User: The target is a DUF1667 domain-containing protein, and its site mixes exposed backbone, nonpolar side chains and charges of both signs. How can a minibinder repay the cost of stripping water from such a varied surface?

Target: MRNLVCIECPIGCSLTAEKSGEQWEVKGNRCTKGVDFAINEITDPRRSICSTVRTTFKTVPRLSVRTQGEVPLNTIFEVMEQINSVKLDHPVHIGEVIIENVSNTGINVIATSDLYYLLEEDQR

Starting binder: GESLYEAGVKYAEKNMGGKFSDREKKILKKMFEEASSPKELYKAIENFLAIAKAITKDPEAADKADKAIILLKQKPSKLTFNEVQLLFLEILNQ

Here is the predicted structure of the unmutated complex.
């Protein structure tokens, strides 16, 4: 049994979904969009990720990154592991690809801060 | 009173073994203050957790930040403003 909150409208129905044979039965919805939302969230949930990678620079030890889109929820641990394995040894600009095709999701991880700028700001 | 920004910073500095810089505090405060929609507030919380992860040097605290990021992502991304506030408070209480 899965418990969900529908996000298709402001009501925010509390849904329950149970597997019956090969199908999911959804209850608690007020409209058919709640059923579709529940089934999609159960069968193919996806998320974007905002995190940090390490750098070799003492003054800016970590740089913010995000996935350039959504990755399957079941890949999030692998995606986080790959992000945590990165250590930048050179500056990058905002939007630069840090990890191409992260965890074979087809989604890149990109810088959301400019490391050139951050290093320059700390150098006075 | 205690804003969400203040509660989050207090929690992170108490539990994460590090302190936000004045610049980081300014950026985070602005993001929380300017968040006028559920999407903007959710993004402020994402950025807060990422920065909290950045300030800690303790591997155990970094793992806590990762678990908080994962917990945030396990919830639907489209909630009401109040529901996002409650989600953040739940994350702070672990």
């Amino acid at each position: 049994m899965r418990n969900l909150v529908c996000i298709e409208c402001p009501i925010g129905c509390s849904l329950t979904a149970e597997k019956s044979g090969e199908q999911w039965e959804v209850k608690g919805n007020r409209c058919t969009k709640g059923v579709d939302f529940a089934i999609n969230e159960i069968t193919d949930p996806r998320r974007s990720i905002c995190s940090t990678v390490r750098t070799t620079f003492k003054t800016v030890p970590r740089l913010s990154v995000r996935t350039q889109g959504e990755v399957p929820l079941n890949t999030i641990f692998e995606v986080m592991e790959q992000i945590n394995s990165v250590k930048l040894d050179h500056p990058v600009h905002i939007g630069e690809v840090i990890i191409e095709n992260v965890s074979n999701t087809g989604i890149n991880v990109i810088a959301t801060s400019d490391l050139y700028y951050l290093l320059e700001e700390d150098q006075r | 009173g205690e804003s969400l920004y203040e509660a989050g910073v207090k929690y992170a500095e108490k539990n994460m073994g590090g302190k936000f810089s004045d610049r980081e505090k300014k950026i985070l405060k602005k993001m929380f203050e300017e968040a006028s929609s559920p999407k903007e507030l959710y993004k402020a919380i994402e950025n807060f957790l990422a920065i909290a992860k950045a300030i800690t040097k303790d591997p155990e605290a970094a793992d806590k930040a990762d678990k908080a990021i994962i917990l945030l992502k396990q919830k639907p991304s489209k909630l009401t403003f109040n529901e996002v506030q409650l989600l953040f408070l739940e994350i702070l209480n672990q």

Reply: That depends on which side chain meets each patch. The structures and outcomes discussed here are computed predictions, plausible but unverified by measurement.

User: Binder R23, in helix 2, forms a salt bridge with target E121. After R23→Q, does binding go down?

Reply: Yes, predicted binding goes down. No reliable pose emerges, but losing the charge pair is a plausible cause.

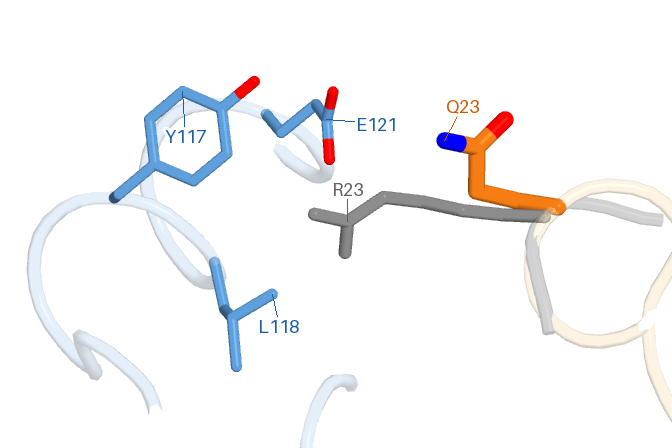
R23→Q overlaid on the earlier pose near target Y117, L118 and E121, with the old side chain gray, the new orange and target residues blue. Throughout, dashed lines are the polar contacts of just the one model drawn; only those that persist from model to model count as bonds in the text.

User: Binder E46, in helix 3, rests against target C50. Is binding lower or higher after E46→K?

Reply: Lower, as modelled, with the placement uncertain. A positive charge may suit this patch poorly.

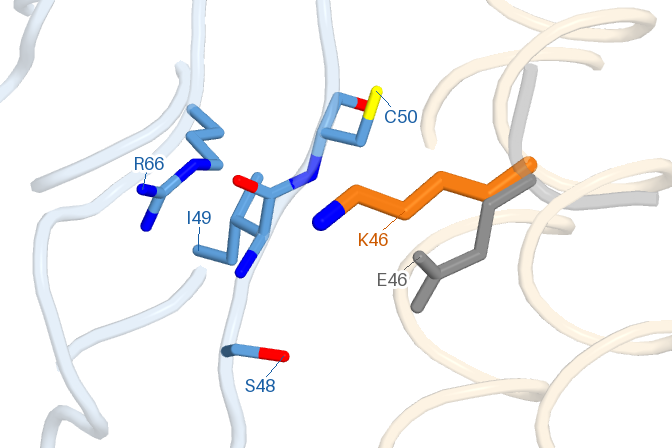
E46→K overlaid on the earlier pose near target S48, I49, C50 and R66.

User: Is binding enhanced by R23→M, which makes the partner of target E121 nonpolar?

Reply: No, it is predicted to diminish, with no dependable pose. Methionine and glutamine both lack the positive charge, which suggests that it matters.

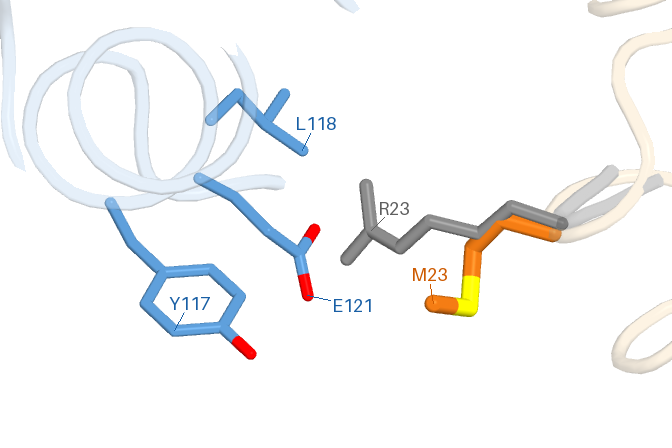
R23→M overlaid on the earlier pose near target Y117, L118 and E121.

User: Binder D66, in helix 4, touches target M80 and hydrogen-bonds to N84. Does D66→G hold the target more firmly?

Reply: No, less firmly by prediction, and the pose is unresolved. Glycine cannot make that side-chain bond and may also loosen the helix.

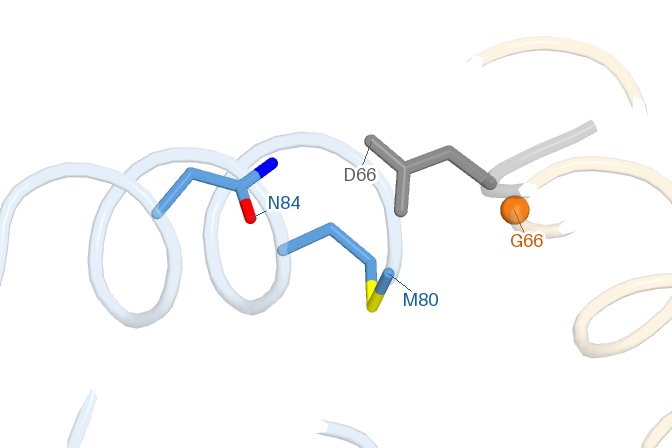
D66→G overlaid on the earlier pose near target M80 and N84.

User: Binder I69, in the same helix, also meets target M80. Does binding drop after I69→F?

Reply: Yes, it is expected to drop. The ring may be too bulky, though the pose is too uncertain to tell.

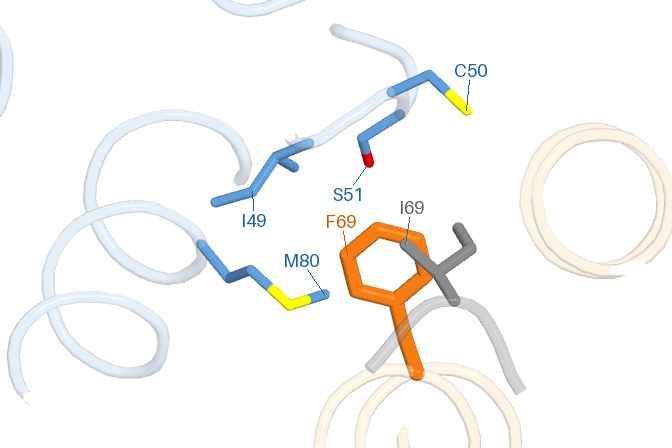
I69→F near target I49, C50, S51 and M80.

User: E46→Q neutralizes the side chain lying against target C50. Is binding lower or higher?

Reply: Lower in the prediction, again without a trustworthy pose. Removing the charge alone apparently does not help, and the starting design remains the running best.

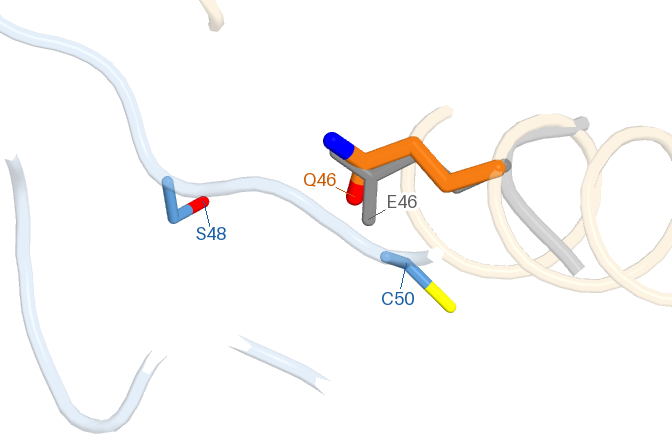
E46→Q overlaid on the earlier pose near target S48 and C50.

User: Binder N47, in helix 3, grazes target C50. Does N47→E enhance binding?

Reply: Yes, modelled binding is enhanced, and this candidate becomes the running best. E47 has no lasting target contact, but the pose shifts: binder S36 meets target P10, and binder S37 meets target C9 and P10. The benefit is probably indirect.

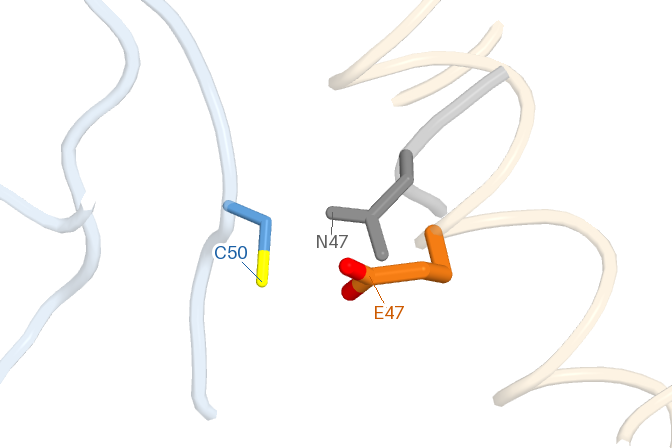
N47→E near target C50.

User: Binder K39, in helix 3, lies against target I7, shares a backbone hydrogen bond with it and forms a salt bridge with target E8. Does K39→Y bind more firmly than the running best?

Reply: No, far less firmly, as computed, and no convincing pose remains. Tyrosine cannot replace the salt bridge, and its ring may disturb the backbone pairing.

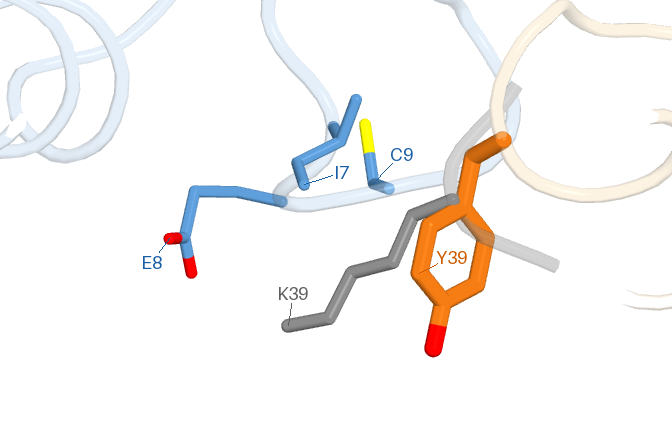
K39→Y near target I7, E8 and C9.

User: Binder K73, in helix 4, touches target R47 and I76, with backbone-mediated hydrogen bonds to R47 and S48. Does binding go down after K73→A?

Reply: No, predicted binding rises sharply instead, and the mutation is kept. A73 retains only the backbone bond with target R47. Binder I69 regains contact with target M80, while binder E46 loses a hydrogen bond to the target's C50 backbone. A small, neutral residue may let the helix settle and spare the target's arginine a like-charged neighbor.

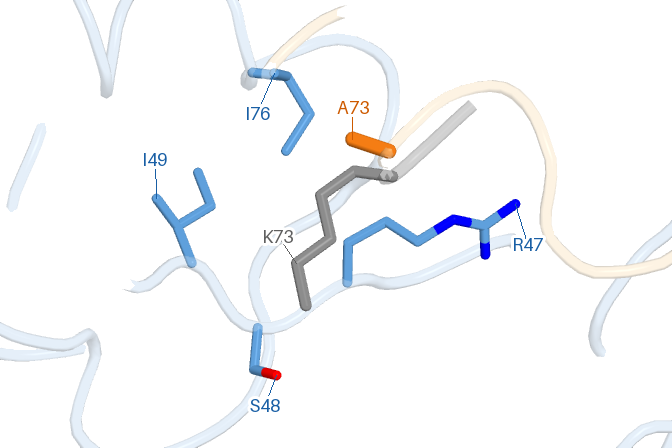
K73→A near target R47, S48, I49 and I76.

User: Binder loop residue L79 just brushes target V5. Is binding lower or higher after L79→F?

Reply: Lower, as modelled. The ring makes the same glancing contact, and binder S77 loses touch with target L4, perhaps because the added bulk displaces the loop.

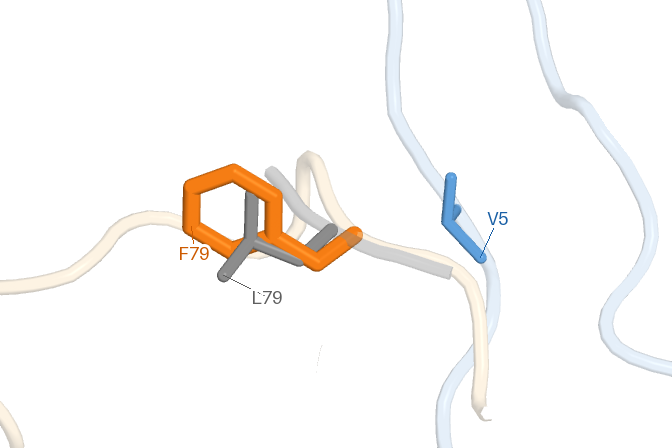
L79→F near target V5.

User: Binder E46 now only skims target S48 and C50. Is binding enhanced by E46→M?

Reply: Yes, greatly enhanced in the prediction, so it joins N47→E and K73→A. M46 nestles against target strand residues I49 and C50, and binder Y42 gains a hydrogen bond to the target's S48 backbone, although binder I70 and S77 lose contact with target M80 and L4, respectively. Since lysine and glutamine both do worse in the starting design, this patch seems to prefer a nonpolar partner.

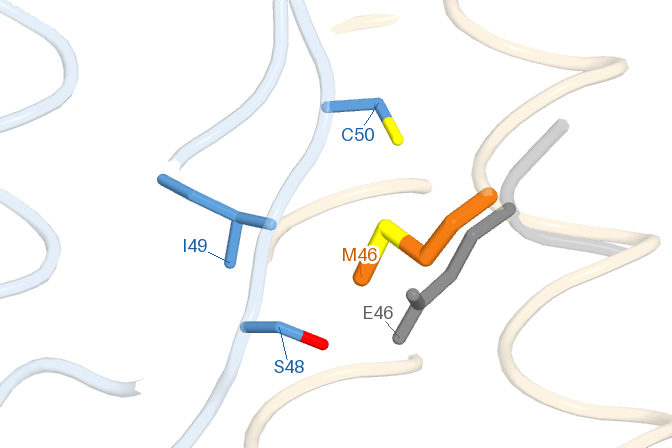
E46→M near target S48, I49 and C50.

User: Binder K53, in helix 3, hydrogen-bonds to target S51 and N84, touches T52 and has a backbone bond with R62. Does K53→L grip more firmly?

Reply: No, the computed grip is far weaker. Leucine contacts target T52 and R62, but those hydrogen bonds vanish. Binder Y42, T56 and D66 each lose a contact too, while binder P76 gains a backbone bond with target R47. Lysine's amine likely anchors this region.

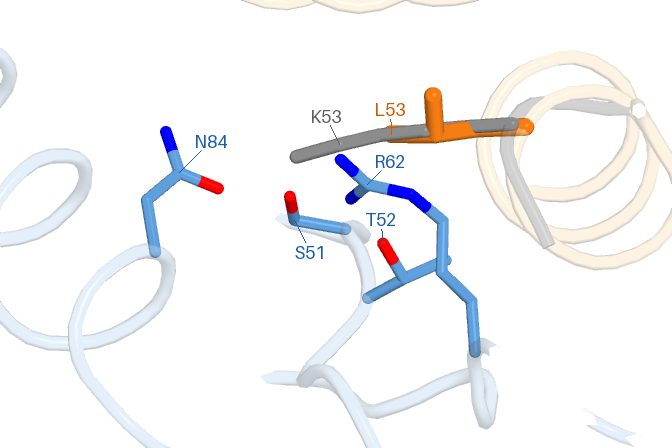
K53→L near target S51, T52, R62 and N84.

User: Binder I55, in helix 3, leans on target R124. Does binding fall after I55→V?

Reply: No, predicted binding stays about level, and the running best keeps I55. Valine still reaches target R124, and binder I70 regains target M80, so the extra carbon seems dispensable.

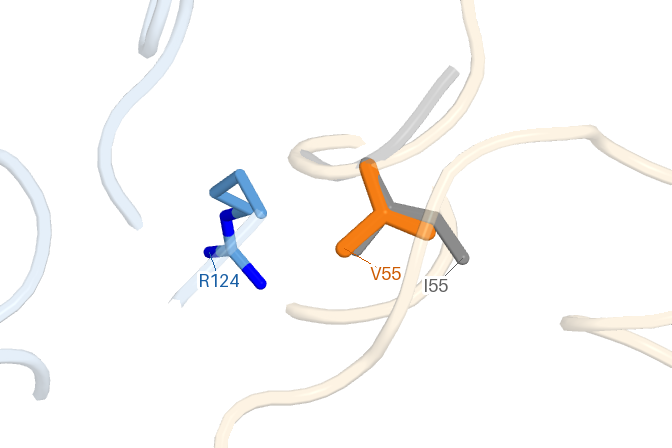
I55→V near target R124.

User: Binder F20 sits in a loop without any consistent target contact. Is binding lower or higher after F20→H?

Reply: Lower, by prediction. Histidine finds no steady partner either. Binder I70 picks up target M80, but binder E24 loses its salt bridge to target R124, and binder I55 loses its contact there too. A more polar ring may unsettle this corner.

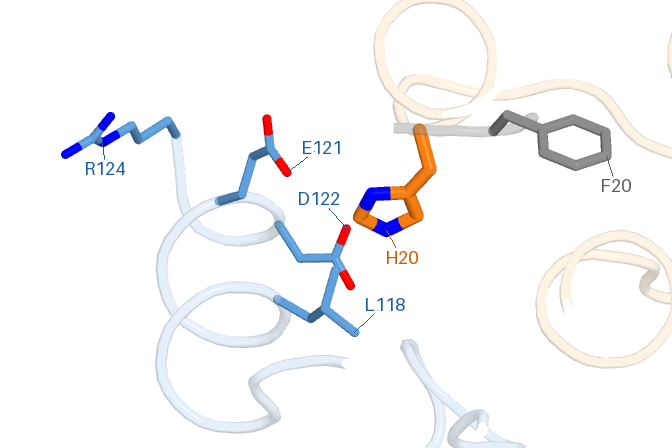
F20→H near target L118, E121, D122 and R124.

User: At that same noncontacting position, does F20→L enhance binding?

Reply: Yes, modelled binding is enhanced, and the mutation carries forward. L20 lightly brushes target Q123 and R124, while binder K19 now lies against both and hydrogen-bonds to the target's D122 backbone. Binder Y42 loses its bond to target S48. Leucine may make room for the target's tail while, unlike histidine, keeping the spot nonpolar.

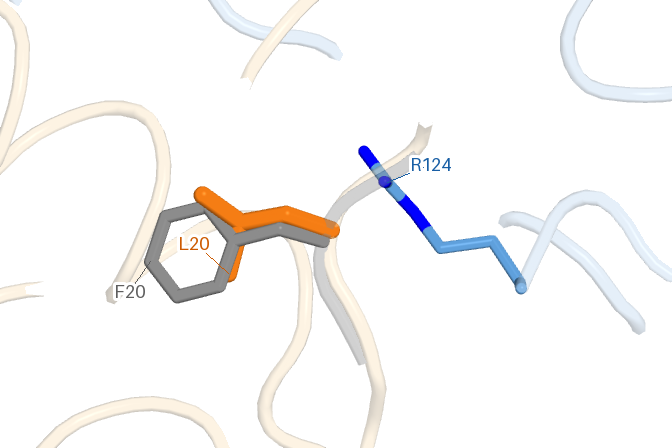
F20→L near target R124.

User: Binder loop residue K57 scarcely reaches target K58 and R62. Does K57→F bind more firmly than the running best?

Reply: No, about as firmly, as computed, so K57 stays. The ring meets target P61 and binder Y42 recovers its bond to target S48, but binder K19 slips off target Q123. These changes may cancel out.

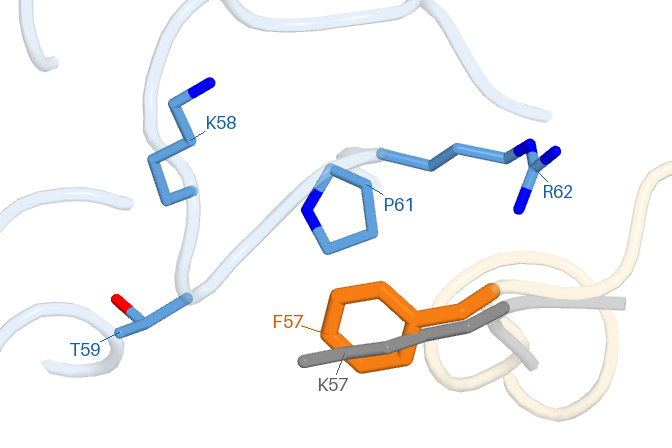
K57→F near target K58, T59, P61 and R62.

User: Which candidate is best overall?

Reply: The one carrying F20→L + E46→M + N47→E + K73→A. Its predicted binding is far better than the starting design's, and its interface is modelled with confidence.

Final binder: GESLYEAGVKYAEKNMGGKLSDREKKILKKMFEEASSPKELYKAIMEFLAIAKAITKDPEAADKADKAIILLAQKPSKLTFNEVQLLFLEILNQ

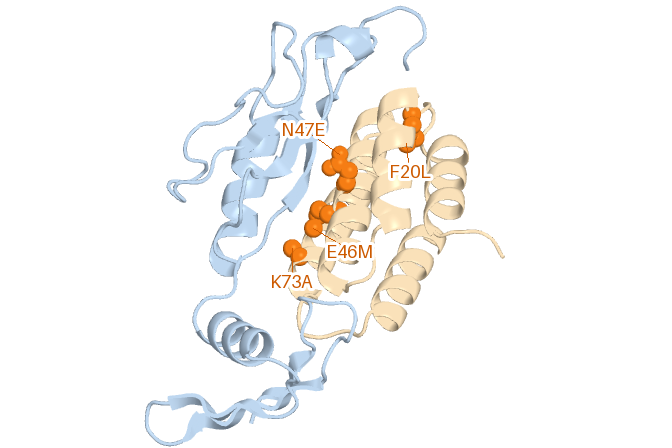
The final complex, with the target pale blue, the binder pale orange and the mutated side chains as orange spheres.

User: What does this target want from a binder?

Reply: The predictions favor nonpolar packing held in place by specific polar bonds. Binder M46 and A50 cover the target strand from I49 to S51, while binder I69 and I70 meet the target helix bearing F77 and M80. The polar anchors appear to be binder K39 for target I7 and E8, binder K53 for target S51 and N84, and binder D66 for target N84. Arginine is favored at binder position 23, although in the final pose it rests on target Y117 instead of pairing with E121.

They also favor a small residue at binder position 73, leucine at 20 and glutamate at 47, the latter two probably acting through other residues' contacts. In the binder, they argue against replacing the anchoring lysines, against lysine or glutamine at 46, glycine at 66 and histidine at 20, and against enlarging 69 or 79 to phenylalanine.